Fitting a nanobody to ribosomal protein uL29

How can a binder cover exposed hydrophobic side chains while also satisfying the acidic and basic residues among them? That is the problem posed by this largely helical site on the target, large ribosomal subunit protein uL29 from Acidobacteriota.

Target: MAKKNIAKLRNMSPEALQKEELGLREEIWKLRIQLTTGQLQDPQKVRRVRQDLARVLTIRREVEMQAARTSES

Starting nanobody: QVQLVESGGGLVQAGGSLRLSCAASGRTSSIFNMGWFRQAQGKEREFVATIKLVVGRTYYTNSVKGRFTISRDDATNTVYLQMNSLKPEDTAIYYCAASETPILTDNIREGDYDYWGQGTQVTVSS

In silico complex, binder last:
Amino acid sequence: MAKKNIAKLRNMSPEALQKEELGLREEIWKLRIQLTTGQLQDPQKVRRVRQDLARVLTIRREVEMQAARTSES
Amino acid sequence: QVQLVESGGGLVQAGGSLRLSCAASGRTSSIFNMGWFRQAQGKEREFVATIKLVVGRTYYTNSVKGRFTISRDDATNTVYLQMNSLKPEDTAIYYCAASETPILTDNIREGDYDYWGQGTQVTVSS
């Protein structure tokens, strides 16, 4: 599971989060090619990477919302 | 469920080269990443190099960039660490590691990996 990754994500800079997002999207793309060509032995790999991408996007959204509230002061 | 076996360690003079091998067996289809850590006497185990198997991208700790190269053989579930221009400070037990989940490449640590080999000793004499 990726529970160990959640704490790490919350400590990452916005730039690092964007880099991880791009990397995860590349992994999803490669995995989809492997799936459609019959080369992927573990189909659950796509789901696991998509779950990690969703976590990255959620944390990016939380950071954006928190920055907006701070700037209102 | 995944076994990792390192080989290729030994004694080498400073400036020399060694190639480490790590063969994975068992339920290897679930592995996302394989990499190398090392532990010098009296120190904590530290990250050396890793490869993301899906995309083939490699990552290195700063002290080994340009000297060490991680690679893989897709057909044999084996990764290699080519170590060139070895220095006495490279002396350590080298461990192969594997992860069943994608790892984040920011601040890679041993807690990111699920399976570990027994280690192989690398000794670099001056």

All structures and binding changes here are computed, not measured, and reflect how a structure prediction model rates each mutant's interface. Numbering is sequential along each chain, not by an antibody scheme. Each mutant is made from the running best, initially the starting nanobody, and compared with it. Residues belong to the binder unless marked as the target's.

1. Problem: S30 in CDR1 grazes the target, V54 in CDR2 rests against target E27 and L31, and D112 in CDR3 forms a salt bridge with target K8. What do S30D, V54K and D112Y do? Solution: The mutant is predicted to bind far worse, with no reliable pose. Putting a charge beside target L31 and removing a salt bridge could both contribute.

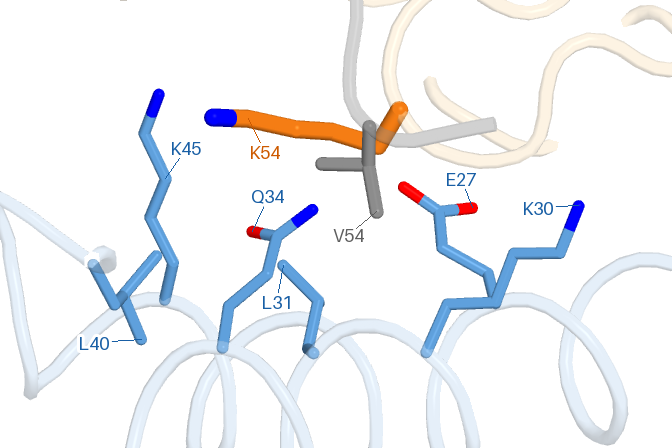
V54K near target E27, K30 and L31, with the old side chain gray, the new one orange and target residues blue. Dashes in these pictures mark polar contacts in a single prediction; only those that persist from model to model count as bonds in the text.

2. Problem: S29 in CDR1 touches target Q41 and shares a backbone hydrogen bond with target K45, while P102 in CDR3 lies against target V49. How do S29L and P102R fare? Solution: The predicted effect is strongly negative. No dependable complex emerges, perhaps because the larger side chains fit poorly together at the interface.

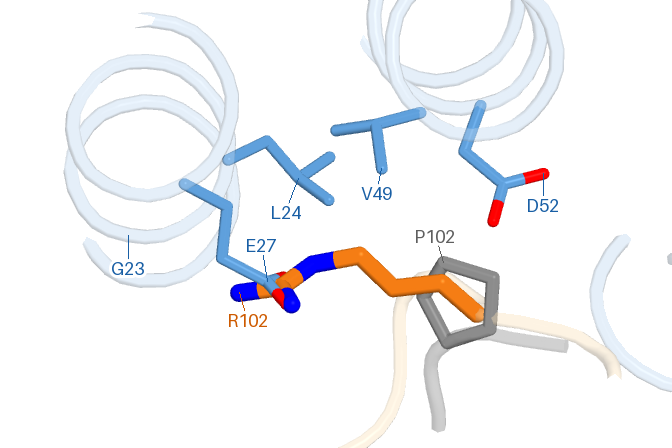
P102R laid onto the earlier design's pose, near target E27, V49 and D52.

3. Problem: R57 in CDR2 pairs with target E26, P102 meets target V49, and L104 in CDR3 contacts target N5, K8, L9 and E20. What follows from R57K, P102R and L104Y? Solution: They are expected to hurt. R102 gains salt bridges to target E20, E27 and D52, but K57 hardly reaches target E26 and Y104 loses target K8. K52 and T105 also lose their bonds to target E27 and E20, respectively, suggesting that the arginine competes for partners already in use.

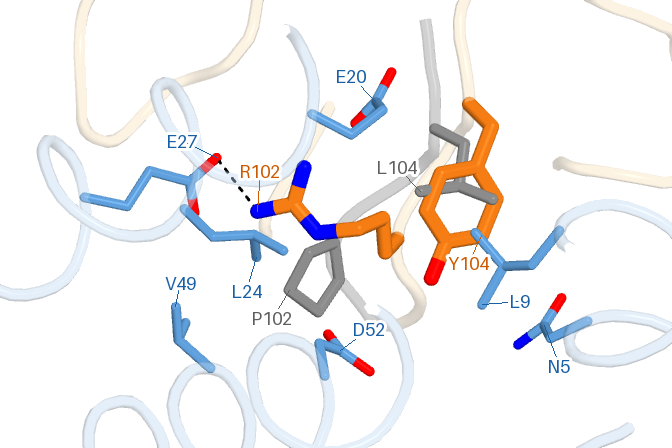
L104Y and P102R among target L9, E20, E27 and D52.

4. Problem: I31 in CDR1 has a backbone hydrogen bond with target K45, E100 in CDR3 brushes target R48, and D112 pairs with target K8. What about I31P, E100D and D112G? Solution: These replacements are predicted to impair binding. The salt bridge disappears, and S29 and P31 no longer bond to target K45, although S30 now does. Glycine's lack of charge and proline's constraint on the backbone are plausible causes.

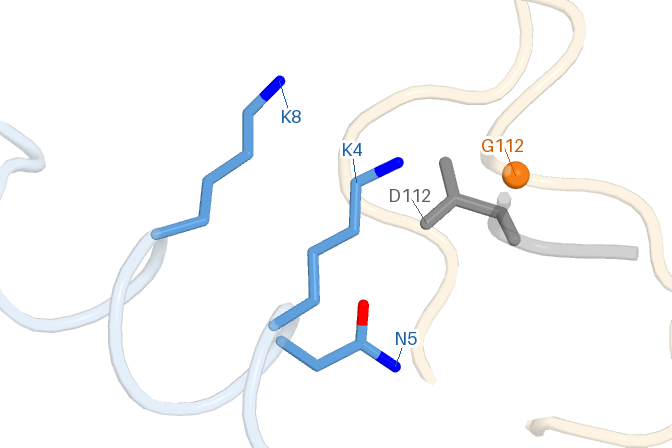
D112G beside target K4, N5 and K8.

5. Problem: In CDR1, S29 contacts target Q41 and K45, and F32 lies against target K45, R48 and V49. Do S29N and F32D help or hurt? Solution: They are expected to hurt greatly, leaving the pose uncertain. Aspartate complements the nearby charges, but probably cannot replace a ring that covers valine and the carbon chains of lysine and arginine.

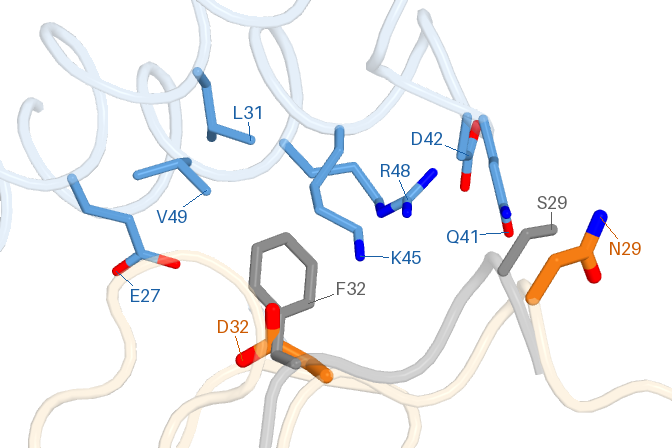
F32D and S29N near target Q41, K45, R48 and V49.

6. Problem: L104 touches target N5, K8, L9 and E20. Nearby D106 meets target M12 and has backbone hydrogen bonds with target K8 and E20. What do L104F and D106E do? Solution: The mutant is predicted to bind better and becomes the running best. F104 keeps leucine's partners, adds target M12, D52 and V56, and gains a backbone bond to target K8. E106 retains its bonds and reaches target A16. The ring probably fills the space between helices more fully, though either replacement may contribute.

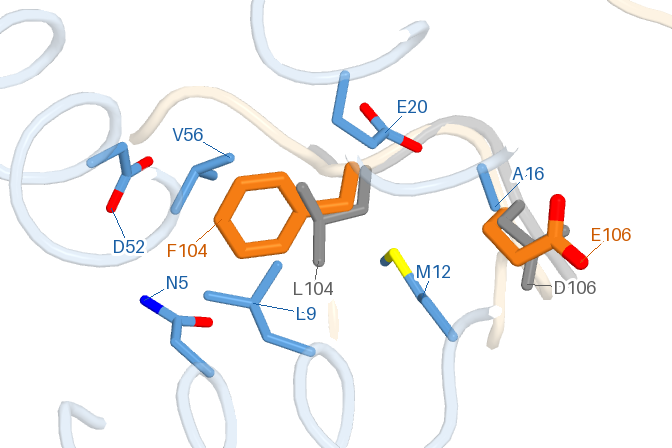
L104F and D106E among target L9, M12, A16 and V56.

7. Problem: P102 now rests on target R48 and V49, while its neighbor I103 has no lasting contact. How do P102F and I103L fare? Solution: The predicted effect is positive, and both join the running best. F102 lies against target G23, L24 and E27, L103 skims target E20, and F104 reaches target L24. Glycine's lack of a side chain may let the ring approach the helix closely, outweighing losses that include the K52 salt bridge.

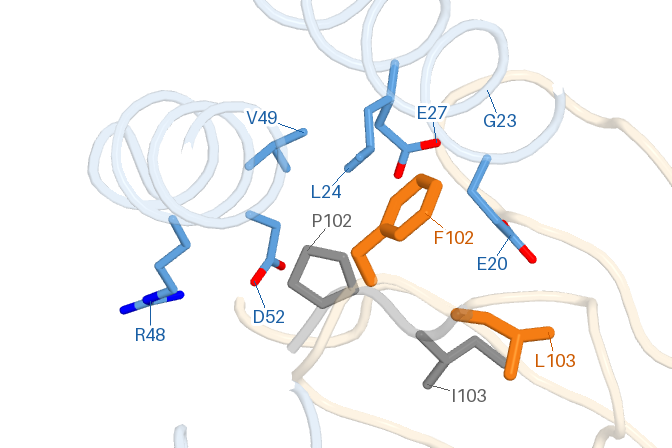
P102F and I103L near target E20, G23, L24 and E27.

8. Problem: S29 bonds to target K45, F104 sits in the hydrophobic patch of target L9, M12, L24 and V56, and E106 touches target M12 and A16. What follows from S29D, F104I and E106D? Solution: They are predicted to impair binding severely, and no trustworthy pose remains. Isoleucine, smaller and branched near the backbone, may fill the patch poorly, but it is not the only change.

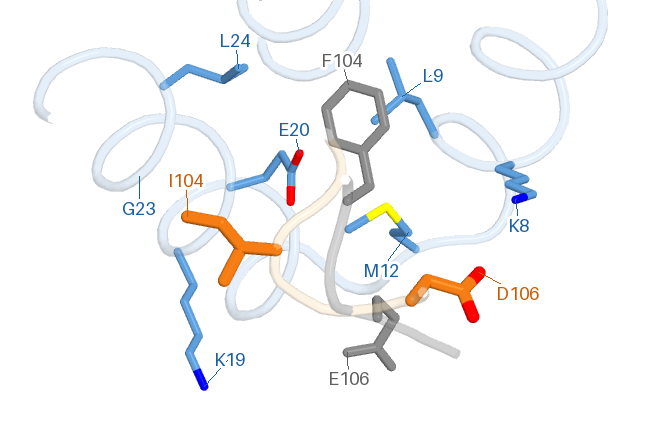
F104I and E106D near target L9, M12, E20 and L24.

9. Problem: V55 in CDR2 touches target E26 and K30, while E100 has no steady partner. What do V55L and E100D do? Solution: The mutant is predicted to bind much worse. Both replacements are conservative, and without a reliable pose there are no contacts to explain the result.

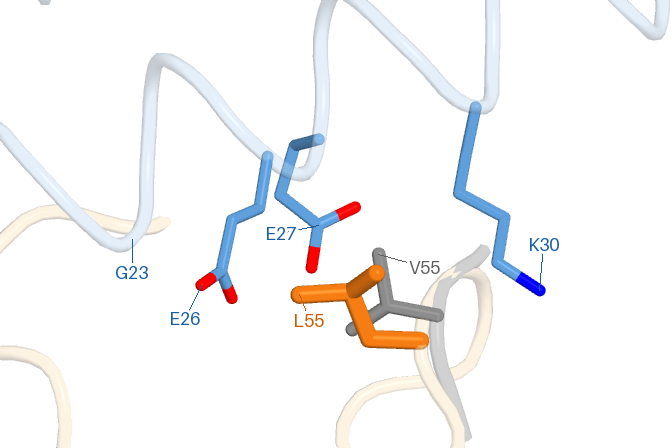
V55L beside target E26, E27 and K30.

10. Problem: F32 covers target K45 and V49, F102 covers target G23, L24 and E27, and I108 in CDR3 grazes target K8. What about F32D, F102N and I108D? Solution: The predicted effect is sharply negative, with no settled placement on the target. Exchanging large nonpolar side chains for small polar ones probably removes too much packing.

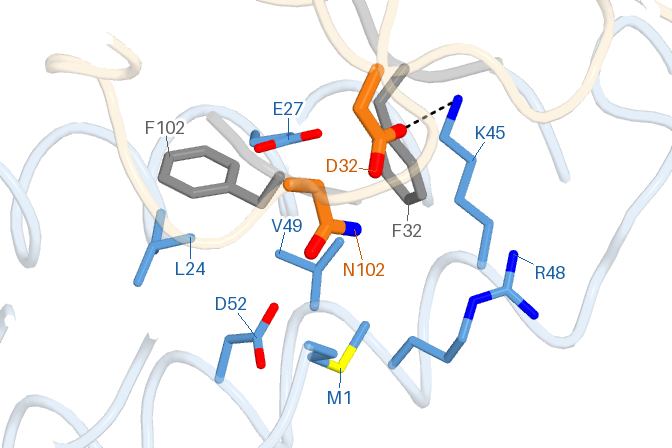
F102N and F32D near target L24, E27, K45 and V49.

11. Problem: I31 has its backbone bond with target K45, and V55 meets target E26 and K30. How do I31L and V55L fare? Solution: The pair is expected to hurt badly. Yet L31 keeps the bond, and L55 keeps valine's partners while adding target E27, so the contacts do not account for the loss.

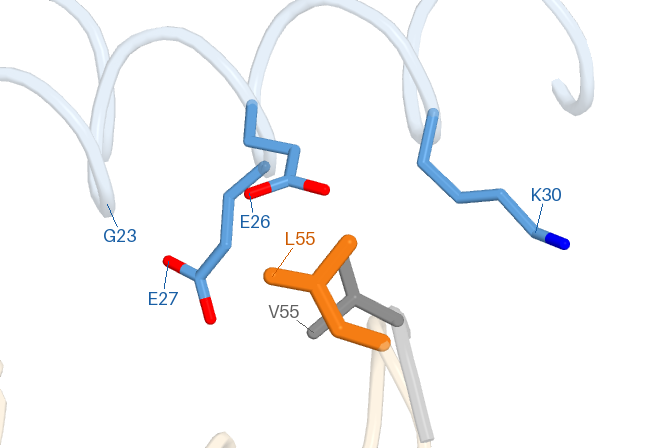
V55L with target G23, E26, E27 and K30.

12. Problem: I31 bonds to target K45, and R109 in CDR3 holds its positive charge near target K8. Do I31L and R109G help or hurt? Solution: They are expected to hurt. L31 keeps its bond and the like-charge pairing is gone, but F104 and E106 lose their backbone bonds to target K8, and F102 leaves target G23. Glycine may loosen CDR3, though I31L could also matter.

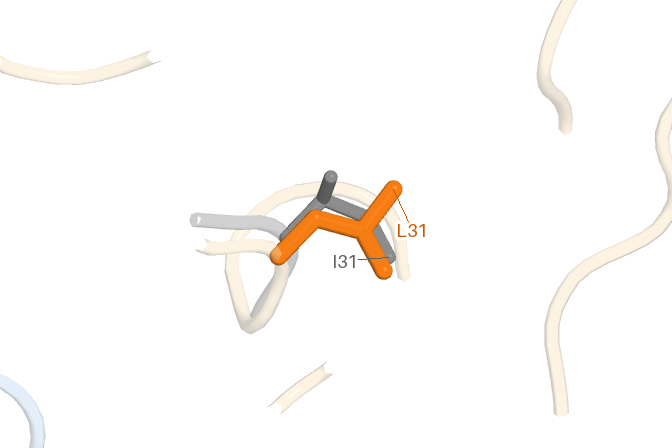
I31L, with no target residue close enough to draw.

13. Problem: F102 contacts target G23, L24 and E27, while G111 in CDR3 just reaches target K4. What follows from F102L and G111D? Solution: The mutant is predicted to bind worse. D111 gains a salt bridge to target K4, but L102 shifts to target V49 and D52, and F104 loses target L24 and its bond to target K8. A peripheral charge pair apparently cannot repay the disturbed central packing.

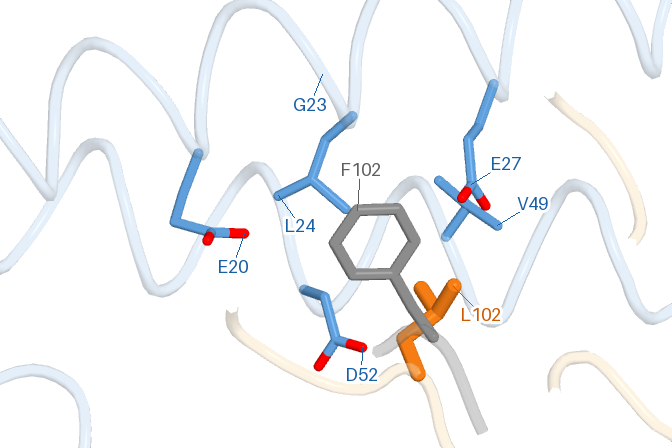
F102L among target G23, L24, V49 and D52.

14. Problem: I31 bonds to target K45, and E100 makes no consistent contact. What do I31L and E100D do? Solution: The predicted effect is negative. L31 holds its bond and D100 brushes target R48, while F102 loses target G23 and F104 its bond to target K8. This suggests an indirect shift in CDR3.

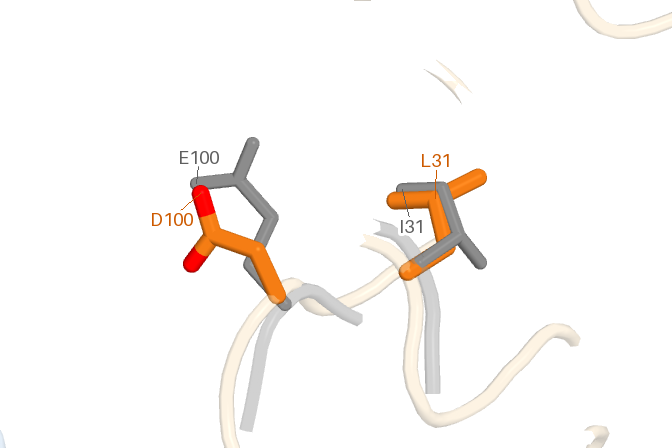
I31L and E100D, with no target residue near enough to show.

15. Problem: I31 bonds to target K45, N33 in CDR1 has no steady target partner, and V55 touches target E26 and K30. How do I31L, N33A and V55L fare? Solution: They are predicted to improve binding, and all enter the running best. L31 keeps its bond, L55 adds target E27, and K52 regains its salt bridge there, although T105 loses a hydrogen bond to target E20. Only N33A separates this from mutant 11, so it makes the difference in this background. Since A33 has no lasting target contact either, it may act by letting the loops settle differently.

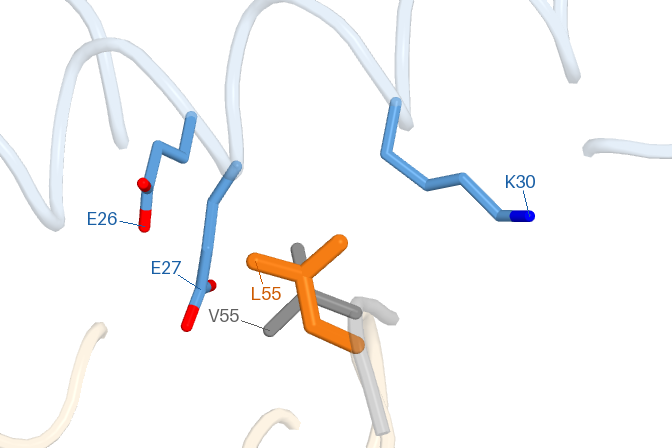
V55L near target E26, E27 and K30.

16. Problem: F104 occupies the target's hydrophobic patch, and E106 touches target M12 and A16 while bonding to target K8 and E20. What about F104I and E106W? Solution: The mutant is predicted to bind far worse and has no credible pose. Isoleucine may underfill the patch while tryptophan crowds its edge.

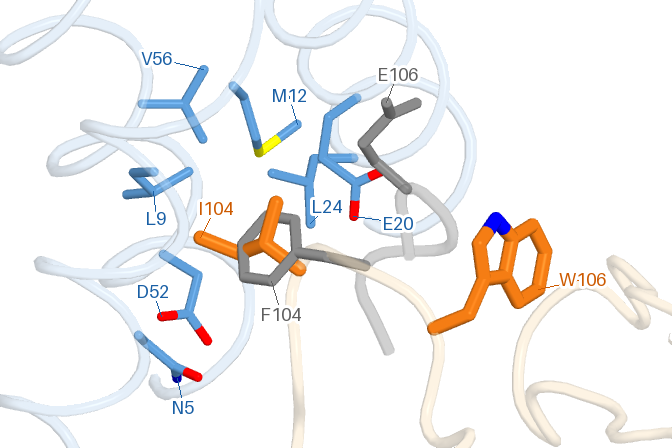
F104I and E106W among target L9, M12, E20 and V56.

17. Problem: F32 rests on target K45 and V49, while T101 and D114 in CDR3 lack stable target contacts. What follows from F32Y, T101E and D114Q? Solution: They are expected to hurt severely, and the binder cannot be placed reliably. The added hydroxyl might suit the nonpolar contact poorly, or the altered charges might reshape CDR3.

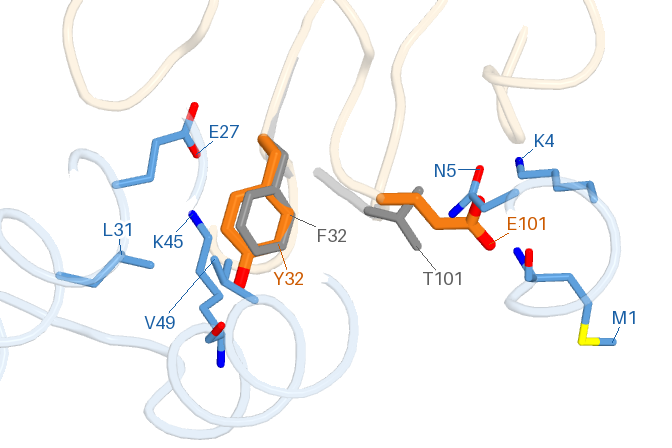
F32Y and T101E laid onto the earlier design's pose, near target N5, K45 and V49.

18. Problem: F102 lies against target G23, L24 and E27, F104 fills the hydrophobic patch, and E106 meets target M12 and A16. What do F102P, F104L and E106D do? Solution: Restoring these starting residues is predicted to impair binding greatly. P102 returns to target R48 and V49, L104 and D106 only skim the surface, and L103 moves onto target N5 and L9. N107 loses its backbone bond to target K8. With smaller side chains, the loop seems to slip.

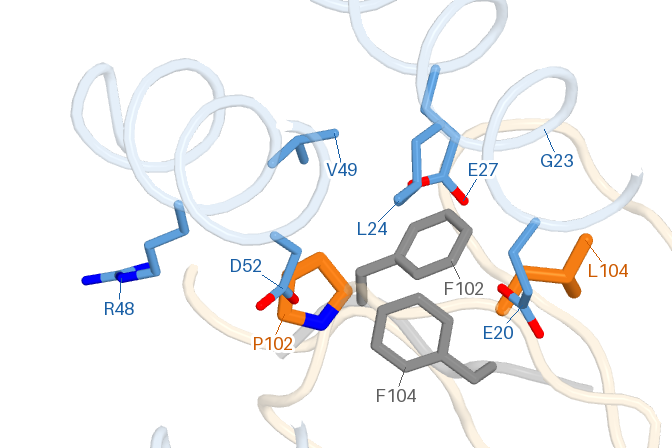
F104L and F102P near target E20, L24, R48 and V49.

19. Problem: F32 touches target K45 and V49, and F104 nestles among target L9, M12, L24 and V56. How do F32M and F104I fare? Solution: The predicted effect is strongly negative, with no convincing pose. Both replacements remain hydrophobic, suggesting that ring shape or size matters at one or both positions.

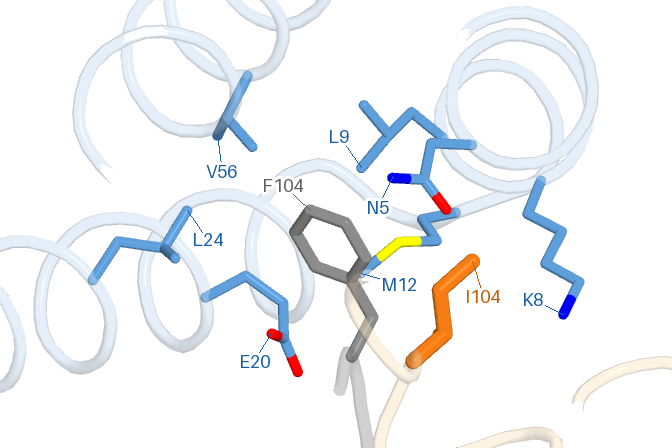
F104I among target L9, M12, L24 and V56.

The best design overall is mutant 15, predicted to bind far better than the starting nanobody through a confidently modelled interface. It carries I31L, N33A, V55L, P102F, I103L, L104F and D106E.

Final nanobody: QVQLVESGGGLVQAGGSLRLSCAASGRTSSLFAMGWFRQAQGKEREFVATIKLVLGRTYYTNSVKGRFTISRDDATNTVYLQMNSLKPEDTAIYYCAASETFLFTENIREGDYDYWGQGTQVTVSS

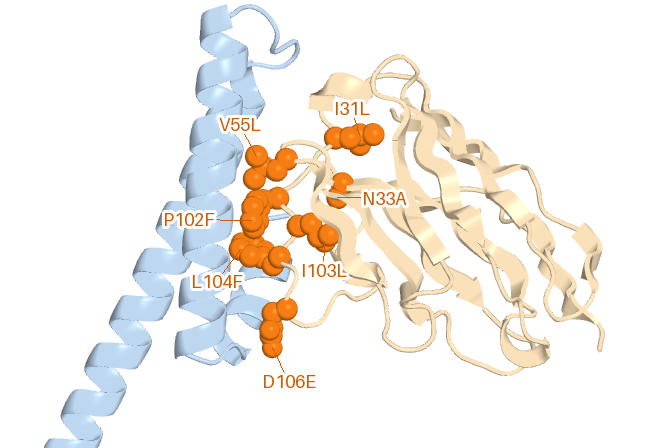
The whole final complex, with the target pale blue, the binder pale orange and side chains that differ from the start as orange spheres.

The predictions favor an aromatic center in CDR3: F104 among target L9, M12, L24 and V56, and F102 against target G23, L24 and E27. Around it, residues 104 to 107 make backbone hydrogen bonds with target K8 or E20, glutamate at 106 reaches target M12 and A16, and acidic D112 pairs with target K8.

In CDR2, the favored design offers basic K52 and R57 to target E27 and E26, with nonpolar V54 and L55 along the same helix. In CDR1, it keeps F32 over target K45 and V49, and backbone bonds from positions 29 and 31 to target K45. Leucines at 31 and 55 are favored only alongside the small alanine at 33.

The predictions disfavor mutants that give up phenylalanine at 32, 102 or 104, or that gain salt bridges at the expense of existing packing and hydrogen bonds. Because the replacements come in groups, these preferences are firmer for combinations than for any single residue.